Client: The target is a HicB family antitoxin from a type II toxin-antitoxin system of Euryarchaeota. The site is a largely helical surface beside a strand, with hydrophobic side chains bordered by acidic ones.

The target sequence is: MKIIFTALIKGEAEGGYSVLCPELGVASQGETIGEVKKNMVEAVELYLESAKDIGILEEILEEAGIDIKTTKEPIVLSEYVSTPLQACLE

The starting minibinder, 72 residues long, is: SMEFVRQLRKAKTLEEAREIASRLEKAVFGMPGLTKIEKAMLLLQHLAAGVPPEFAREVFEDAEEFIKKPMN

In silico complex, binder last:
Amino acid sequence: MKIIFTALIKGEAEGGYSVLCPELGVASQGETIGEVKKNMVEAVELYLESAKDIGILEEILEEAGIDIKTTKEPIVLSEYVSTPLQACLE
Amino acid sequence: SMEFVRQLRKAKTLEEAREIASRLEKAVFGMPGLTKIEKAMLLLQHLAAGVPPEFAREVFEDAEEFIKKPMN
């Protein structure tokens, strides 16, 4: 079963990246964008598998607005990079 | 919240992961104003974010059994 979800990726001031799926409430992190995407997929898969095992998967997907019959590729809707900027004055 | 996730990511043994998860279970299920389903969602979300892969099966099994207990 393919699940399409939103991944909001953000660079951290201390280095690395964080990610949030707002519709599922799952978060993760990683050192690179590739790692954070992989970690996020793993986290979402664990969450949904456990939700299935305890009988709340359909409720979670309905609240998230996810159609379980959808076969589209995962879509990253936005990426955020946070960086300090420095201006030089004469 | 995120403090439990950070502690889980640092766990070096299954026993540590289970202890941290048990504290998280009690903290989440002790929150007022949430339904059982909302508490289950919150617990599983935090475990998914924090638990090291090598401990995930056992920690999630413990959490599932905790969630399945009848509420008094």

Consultant: Every structure and binding effect we discuss is computed, and none is measured. The binder faces the site mainly with helices 3 and 4. Each candidate is compared with its parent, the best design up to that point.

Client: What does A40F/Q45T do?

Consultant: It brings a large predicted loss. Both positions are in helix 3. Binder A40 grazes target I54 and I56, while Q45 hydrogen bonds to the target's L24 backbone and Y47 and rests against G25. The candidate cannot be placed reliably, so crowding by phenylalanine and threonine's shorter reach are only possible causes.

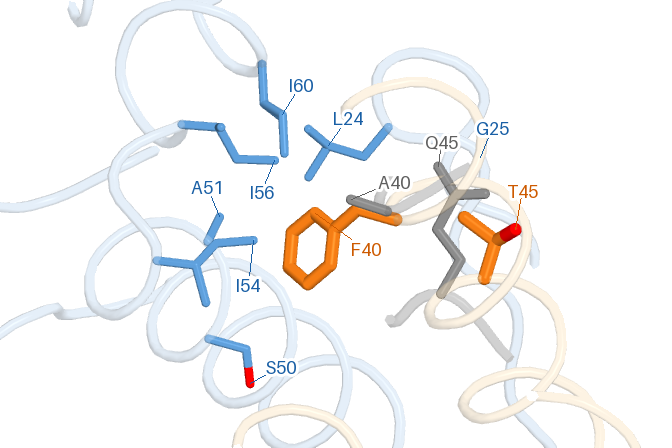
A40F/Q45T, with old side chains in gray, new ones in orange, and target residues, including L24, G25, I54 and I56, in blue. Dashes in these pictures mark polar contacts in a single prediction; only those that persist from model to model count as bonds in the text.

Client: And I37Q/E64P?

Consultant: That is predicted to bind far worse. Binder I37, in helix 3, brushes target I56, and E64, in helix 4, hydrogen bonds to target S50 and lies against D53 and I54. No dependable complex emerges. Proline may disrupt the helix, though its effect is not separated from that of I37Q.

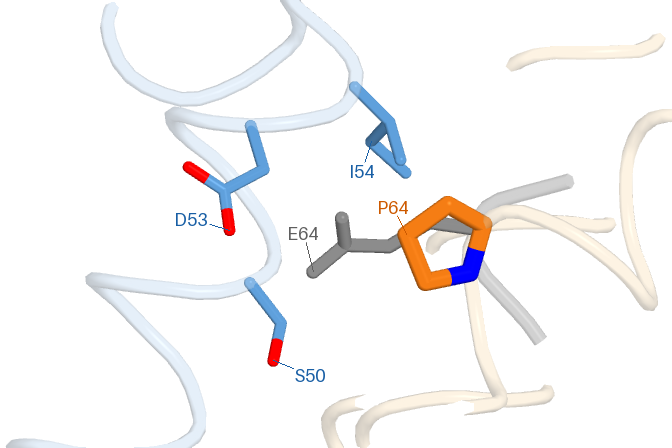
E64P beside target S50, D53 and I54.

Client: How does I67G/K68R fare?

Consultant: It gives a predicted loss. Both original helix 4 residues lean on target I54, and the candidate's placement is uncertain. Glycine removes a hydrophobic side chain and tends to loosen helices, which could matter, but the arginine may also contribute.

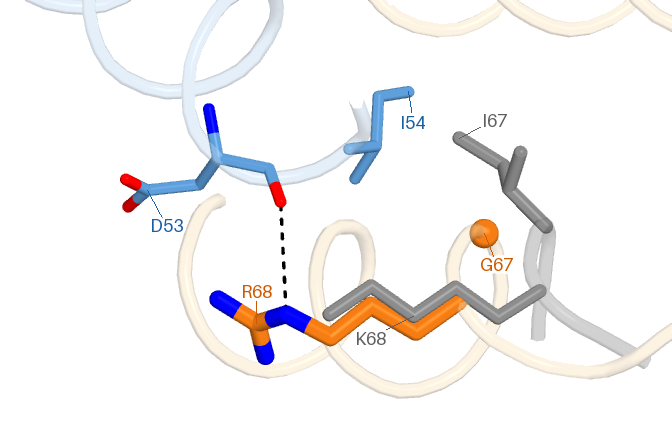
I67G/K68R near target D53 and I54.

Client: What about R6K/G30S?

Consultant: Predicted binding is essentially unchanged, and the parent stays. These binder positions, in helices 1 and 2, make no lasting contact with the target before or after mutation.

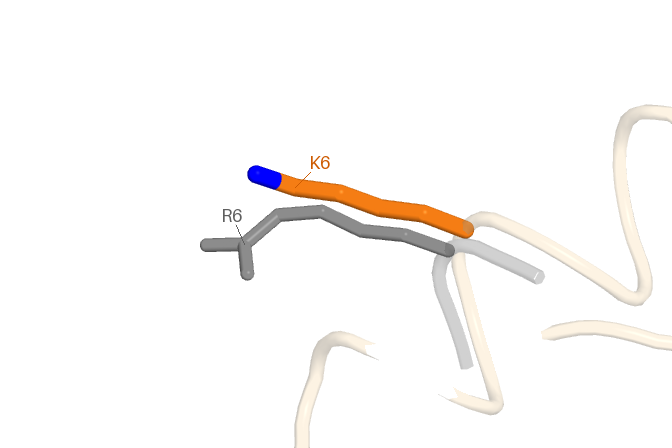
R6K, with no target residue near enough to draw.

Client: What happens with A40E alone?

Consultant: It is predicted to bind about as well as the parent and is not kept. The longer helix 3 side chain meets target I54 and I56 more fully than alanine does. Any benefit may be offset by placing a charge beside hydrophobic residues.

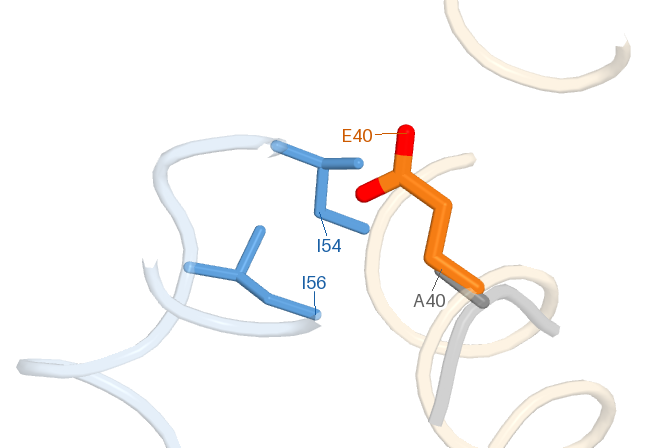
A40E next to target I54 and I56.

Client: And F60D?

Consultant: The result is a predicted loss. Binder F60, in helix 4, lays its ring against target L46 and S50, which aspartate hardly reaches. A small, charged side chain probably covers the leucine poorly, and it adds negative charge near an acidic surface.

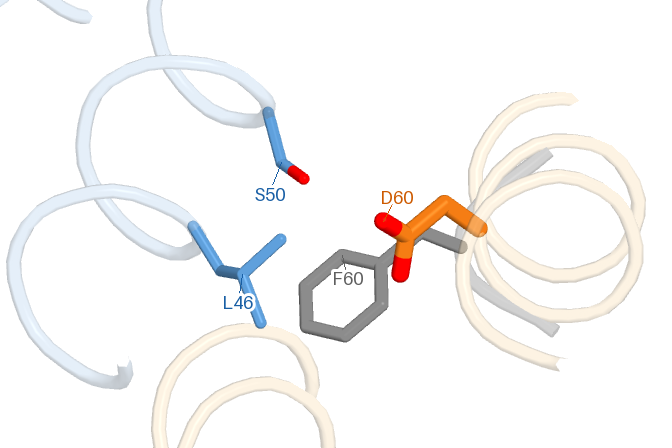
F60D opposite target L46 and S50.

Client: What comes of S22E/M41K?

Consultant: A predicted gain, which makes this the new parent. In helix 3, binder K41 keeps methionine's contact with target I60 and adds a salt bridge to target E63. Lysine suits such a border, with a hydrocarbon stem for the isoleucine and a positive tip for the acid. That is a plausible explanation, since binder position 22 in helix 2 makes no stable contact, but neither mutation is tested alone.

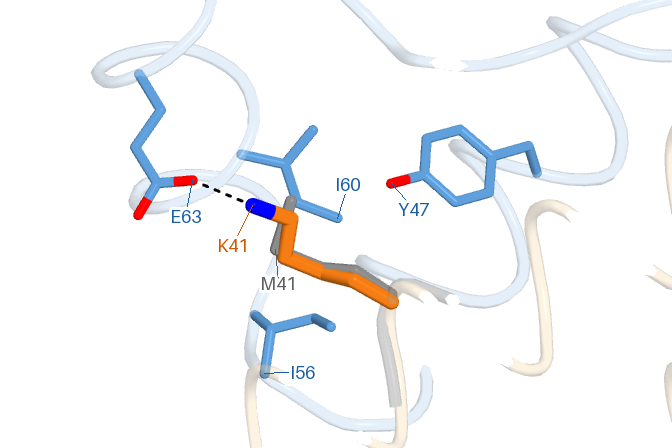
M41K among target Y47, I56, I60 and E63.

Client: How does A56K do on that parent?

Consultant: The prediction is about level, so alanine stays. Lysine at this helix 4 position turns a glancing contact with target L46 into a fuller one. As at binder position 40, more contact does not automatically improve predicted binding.

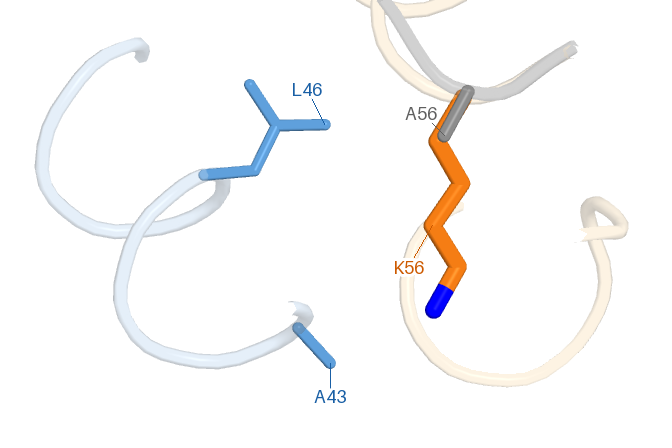
A56K near target A43 and L46.

Client: What about L44V/Q45D?

Consultant: This candidate is predicted to bind much worse. In helix 3, binder L44 sits against target Y47 and S50, and Q45 reaches the target's L24 backbone. The mutant has no trustworthy binding arrangement. Both replacements are shorter, and aspartate lacks glutamine's hydrogen bond donor, so either could undermine this patch.

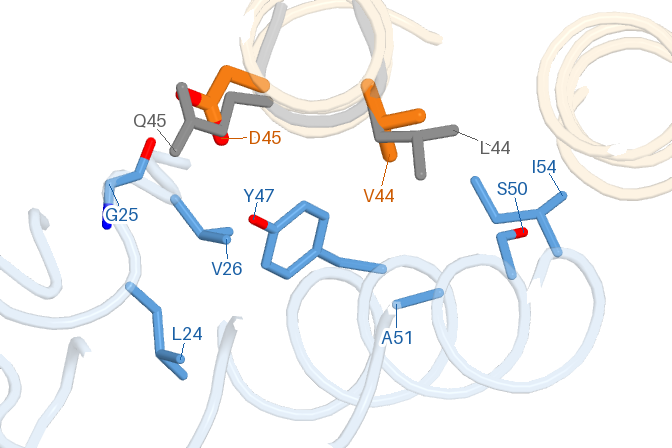
L44V/Q45D overlaid on the parent's pose, with target L24, G25, Y47 and S50.

Client: And A48L/I67V?

Consultant: The pair shows a predicted loss. Binder A48, in helix 3, only skims target V26, A27 and A43, whereas leucine presses against V26, A43, L46 and Y47. Binder V67 still meets target I54. Elsewhere, binder R9 loses its hydrogen bond to target Q29, and binder E64 its contact with target D53. Leucine may wedge the surfaces apart, although the smaller valine could share the blame.

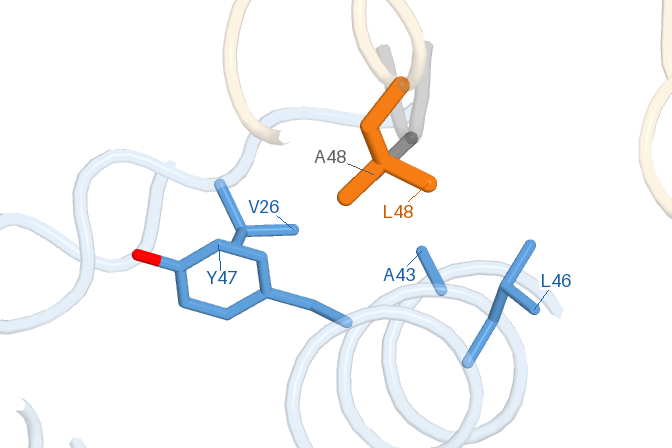
A48L among target V26, A43, L46 and Y47.

Client: What does T13S/E64K do?

Consultant: It is predicted to bind better, and both mutations carry forward. Binder E64 puts a negative charge beside target D53. Lysine gives up the hydrogen bond to target S50, but still lies along S50, D53 and I54 and forms a salt bridge with D53. Turning repulsion into attraction is the likely reason, though T13S, in a loop with no steady contact, is not tested separately.

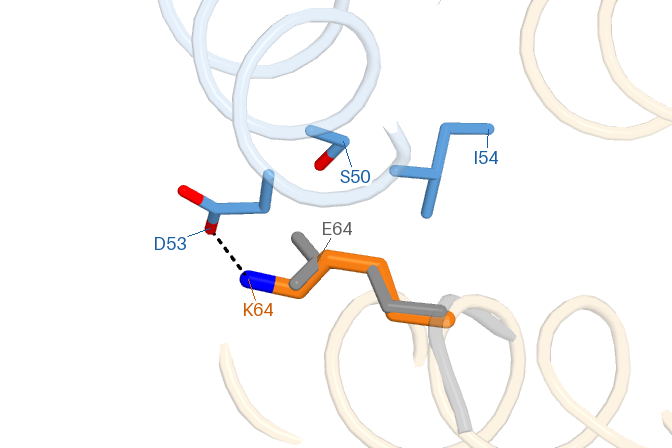
E64K facing target S50, D53 and I54.

Client: How about A48R/F60I?

Consultant: The predicted loss is large. In the parent, binder A48 lightly touches target V26, A27, A43 and Y47, while F60 covers target L46 and S50. The candidate's position on the target is unresolved. Arginine may be too bulky and polar for that hydrophobic spot, and isoleucine may not replace the ring.

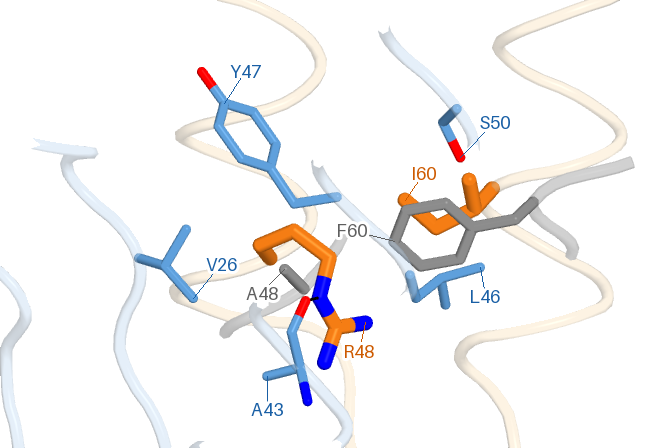
A48R/F60I with target V26, A43, L46, Y47 and S50.

Client: What happens with K64R?

Consultant: It yields a large predicted gain and becomes the parent. Binder R64 retains contact with target S50, D53 and I54, but its salt bridge now goes to target E49. Binder K68 takes up a bridge with D53. Arginine's long, broad side chain seems to let helix 4 engage both acids. This apparently outweighs binder E65 coming near target D53 and binder A49 losing contact with target A27.

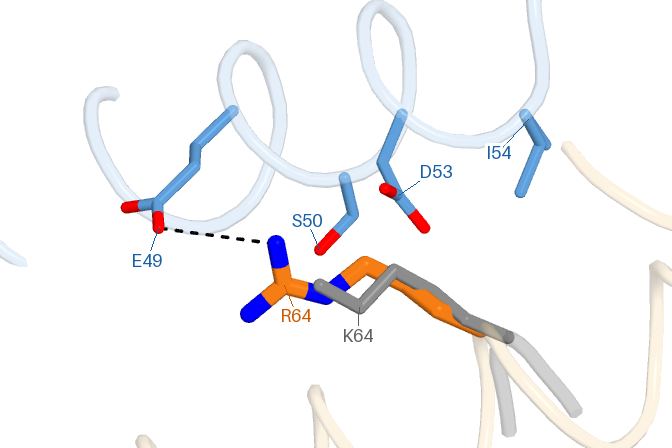
K64R alongside target E49, S50, D53 and I54.

Client: And Q45R/K68H?

Consultant: That combination is predicted to bind far worse. Binder R45 preserves the contacts with target L24, G25 and Y47 and adds a hydrogen bond to Y47. Binder H68 still touches target I54, but trades the D53 salt bridge for hydrogen bonds, and binder R64 loses its bridge to target E49. The weakened charge pairing may be responsible, as histidine is mostly neutral.

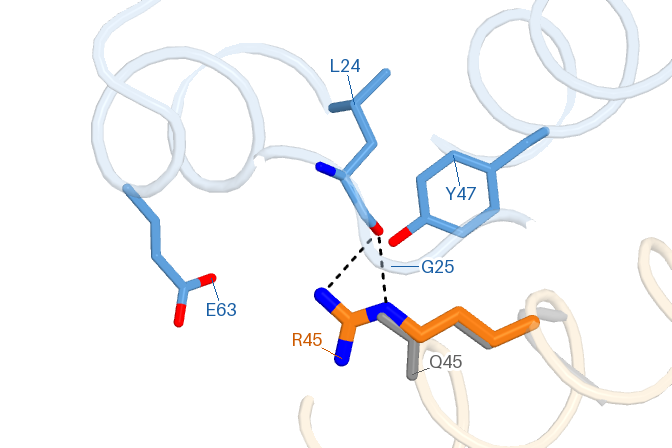
Q45R near target L24, G25, Y47 and E63.

Client: What about Q45N/A48L?

Consultant: A large predicted loss follows. Binder N45 touches target Y47 but loses G25 and the L24 backbone bond, probably because asparagine is one carbon shorter. Binder L48 again meets target V26, A43, L46 and Y47. In helix 4, R57 loses target L46 and its bridge to E49, while R64 packs less against E49 and gains a bridge to target D53. The interface seems to shift, and either mutation could cause that.

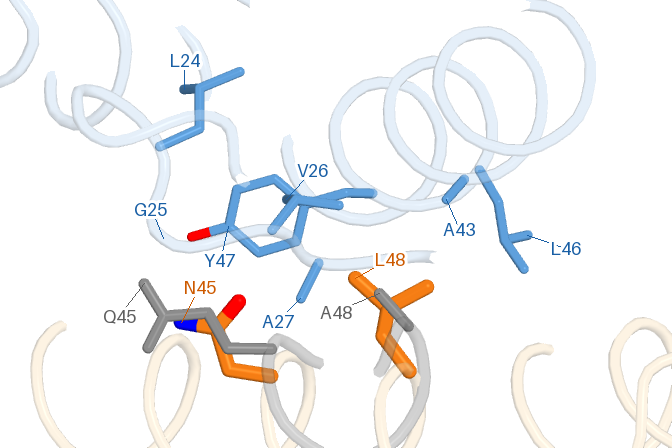
Q45N/A48L with target L24, G25, V26, A43, L46 and Y47.

Client: How does A40M/Q45T compare?

Consultant: It is predicted to bind worse. Binder M40 settles against target I54 and I56, but T45 keeps only target Y47, losing G25 and the L24 backbone bond. The added hydrophobic contact may not make up for that missing anchor.

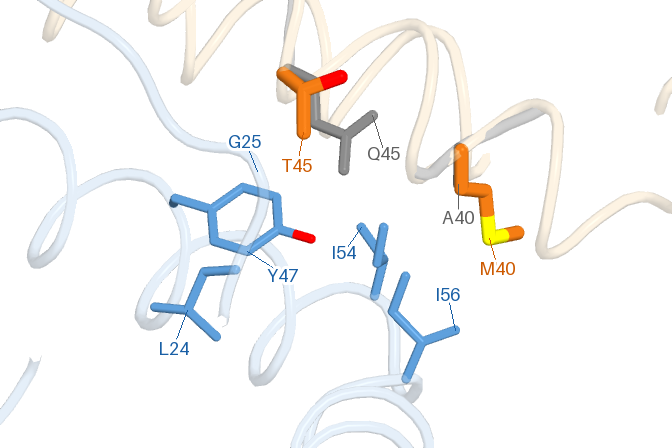
A40M/Q45T with target L24, G25, Y47, I54 and I56.

Client: And E65N?

Consultant: It comes out as a predicted loss. Binder E65, in helix 4, sits near the like charge of target D53, and asparagine makes no consistent contact. Removing repulsion would normally help. Binder R64 does lose some packing against target E49, but the contacts do not clearly explain the result.

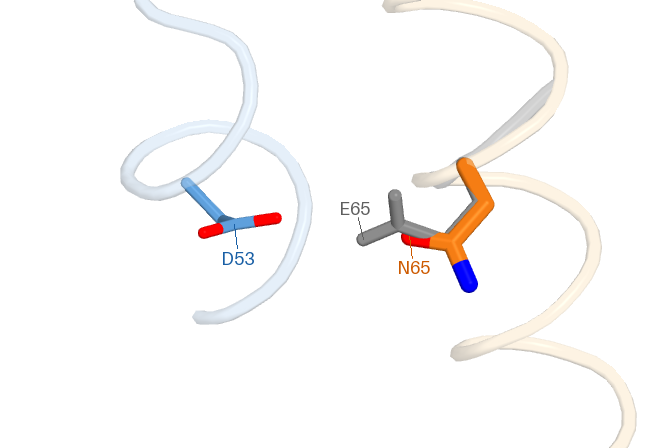
E65N near target D53.

Client: What does R6E/Q45R do?

Consultant: Predicted binding stays about the same, so the parent is retained. Binder position 6 still makes no lasting contact, and R45 keeps the hydrogen bond to the target's L24 backbone and the contacts with G25 and Y47. Arginine appears to have the reach and donor groups to stand in for glutamine. This points toward K68H in the Q45R/K68H loss, without proving it.

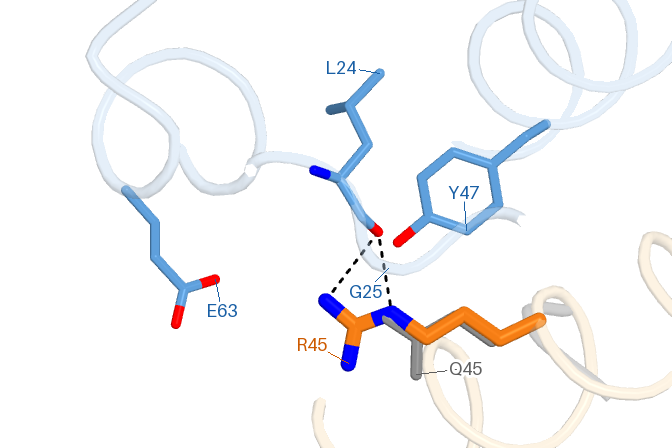
Q45R beside target L24, G25, Y47 and E63.

Client: Which design is best overall?

Consultant: The one carrying T13S/S22E/M41K/E64R relative to the start. It is predicted to bind far better than the starting design, and its interface is modelled with confidence.

Its sequence is: SMEFVRQLRKAKSLEEAREIAERLEKAVFGMPGLTKIEKAKLLLQHLAAGVPPEFAREVFEDAREFIKKPMN

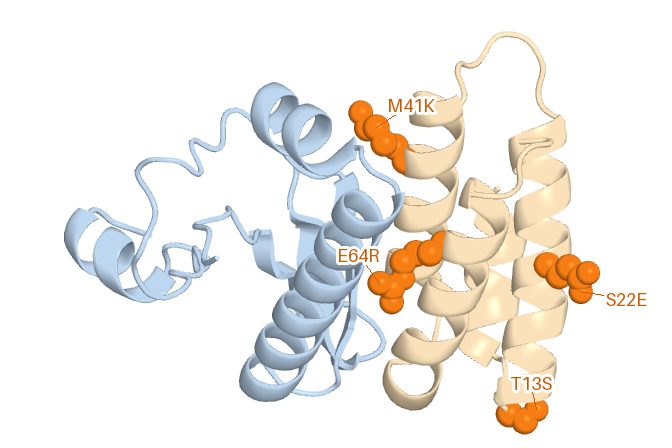
The whole final complex, with the target in pale blue, the binder in pale orange and side chains that differ from the start as orange spheres.

Client: So what does this target want from a binder?

Consultant: The predictions favor a hydrophobic center edged with long, positive side chains. In the center, binder L44 meets target Y47, F60 covers target L46, and I67 and I37 rest on target I54 and I56, respectively. At the edge, binder K41 pairs with target E63, R57 and R64 with target E49, and K68 with target D53. The clearest single preference is arginine over lysine at binder position 64.

Binder position 45 appears to need a long hydrogen bond donor, glutamine or arginine, that reaches the target's L24 backbone. The predictions also favor keeping binder A48 small and leaving E65 in place, while extra contact at binder positions 40 and 56 shows no benefit.

They disfavor aspartate in place of binder F60. Shorter side chains at binder positions 44, 45 and 67, bulk at 48, proline at 64 and histidine at 68 also look best avoided, though those warnings all rest on paired mutations.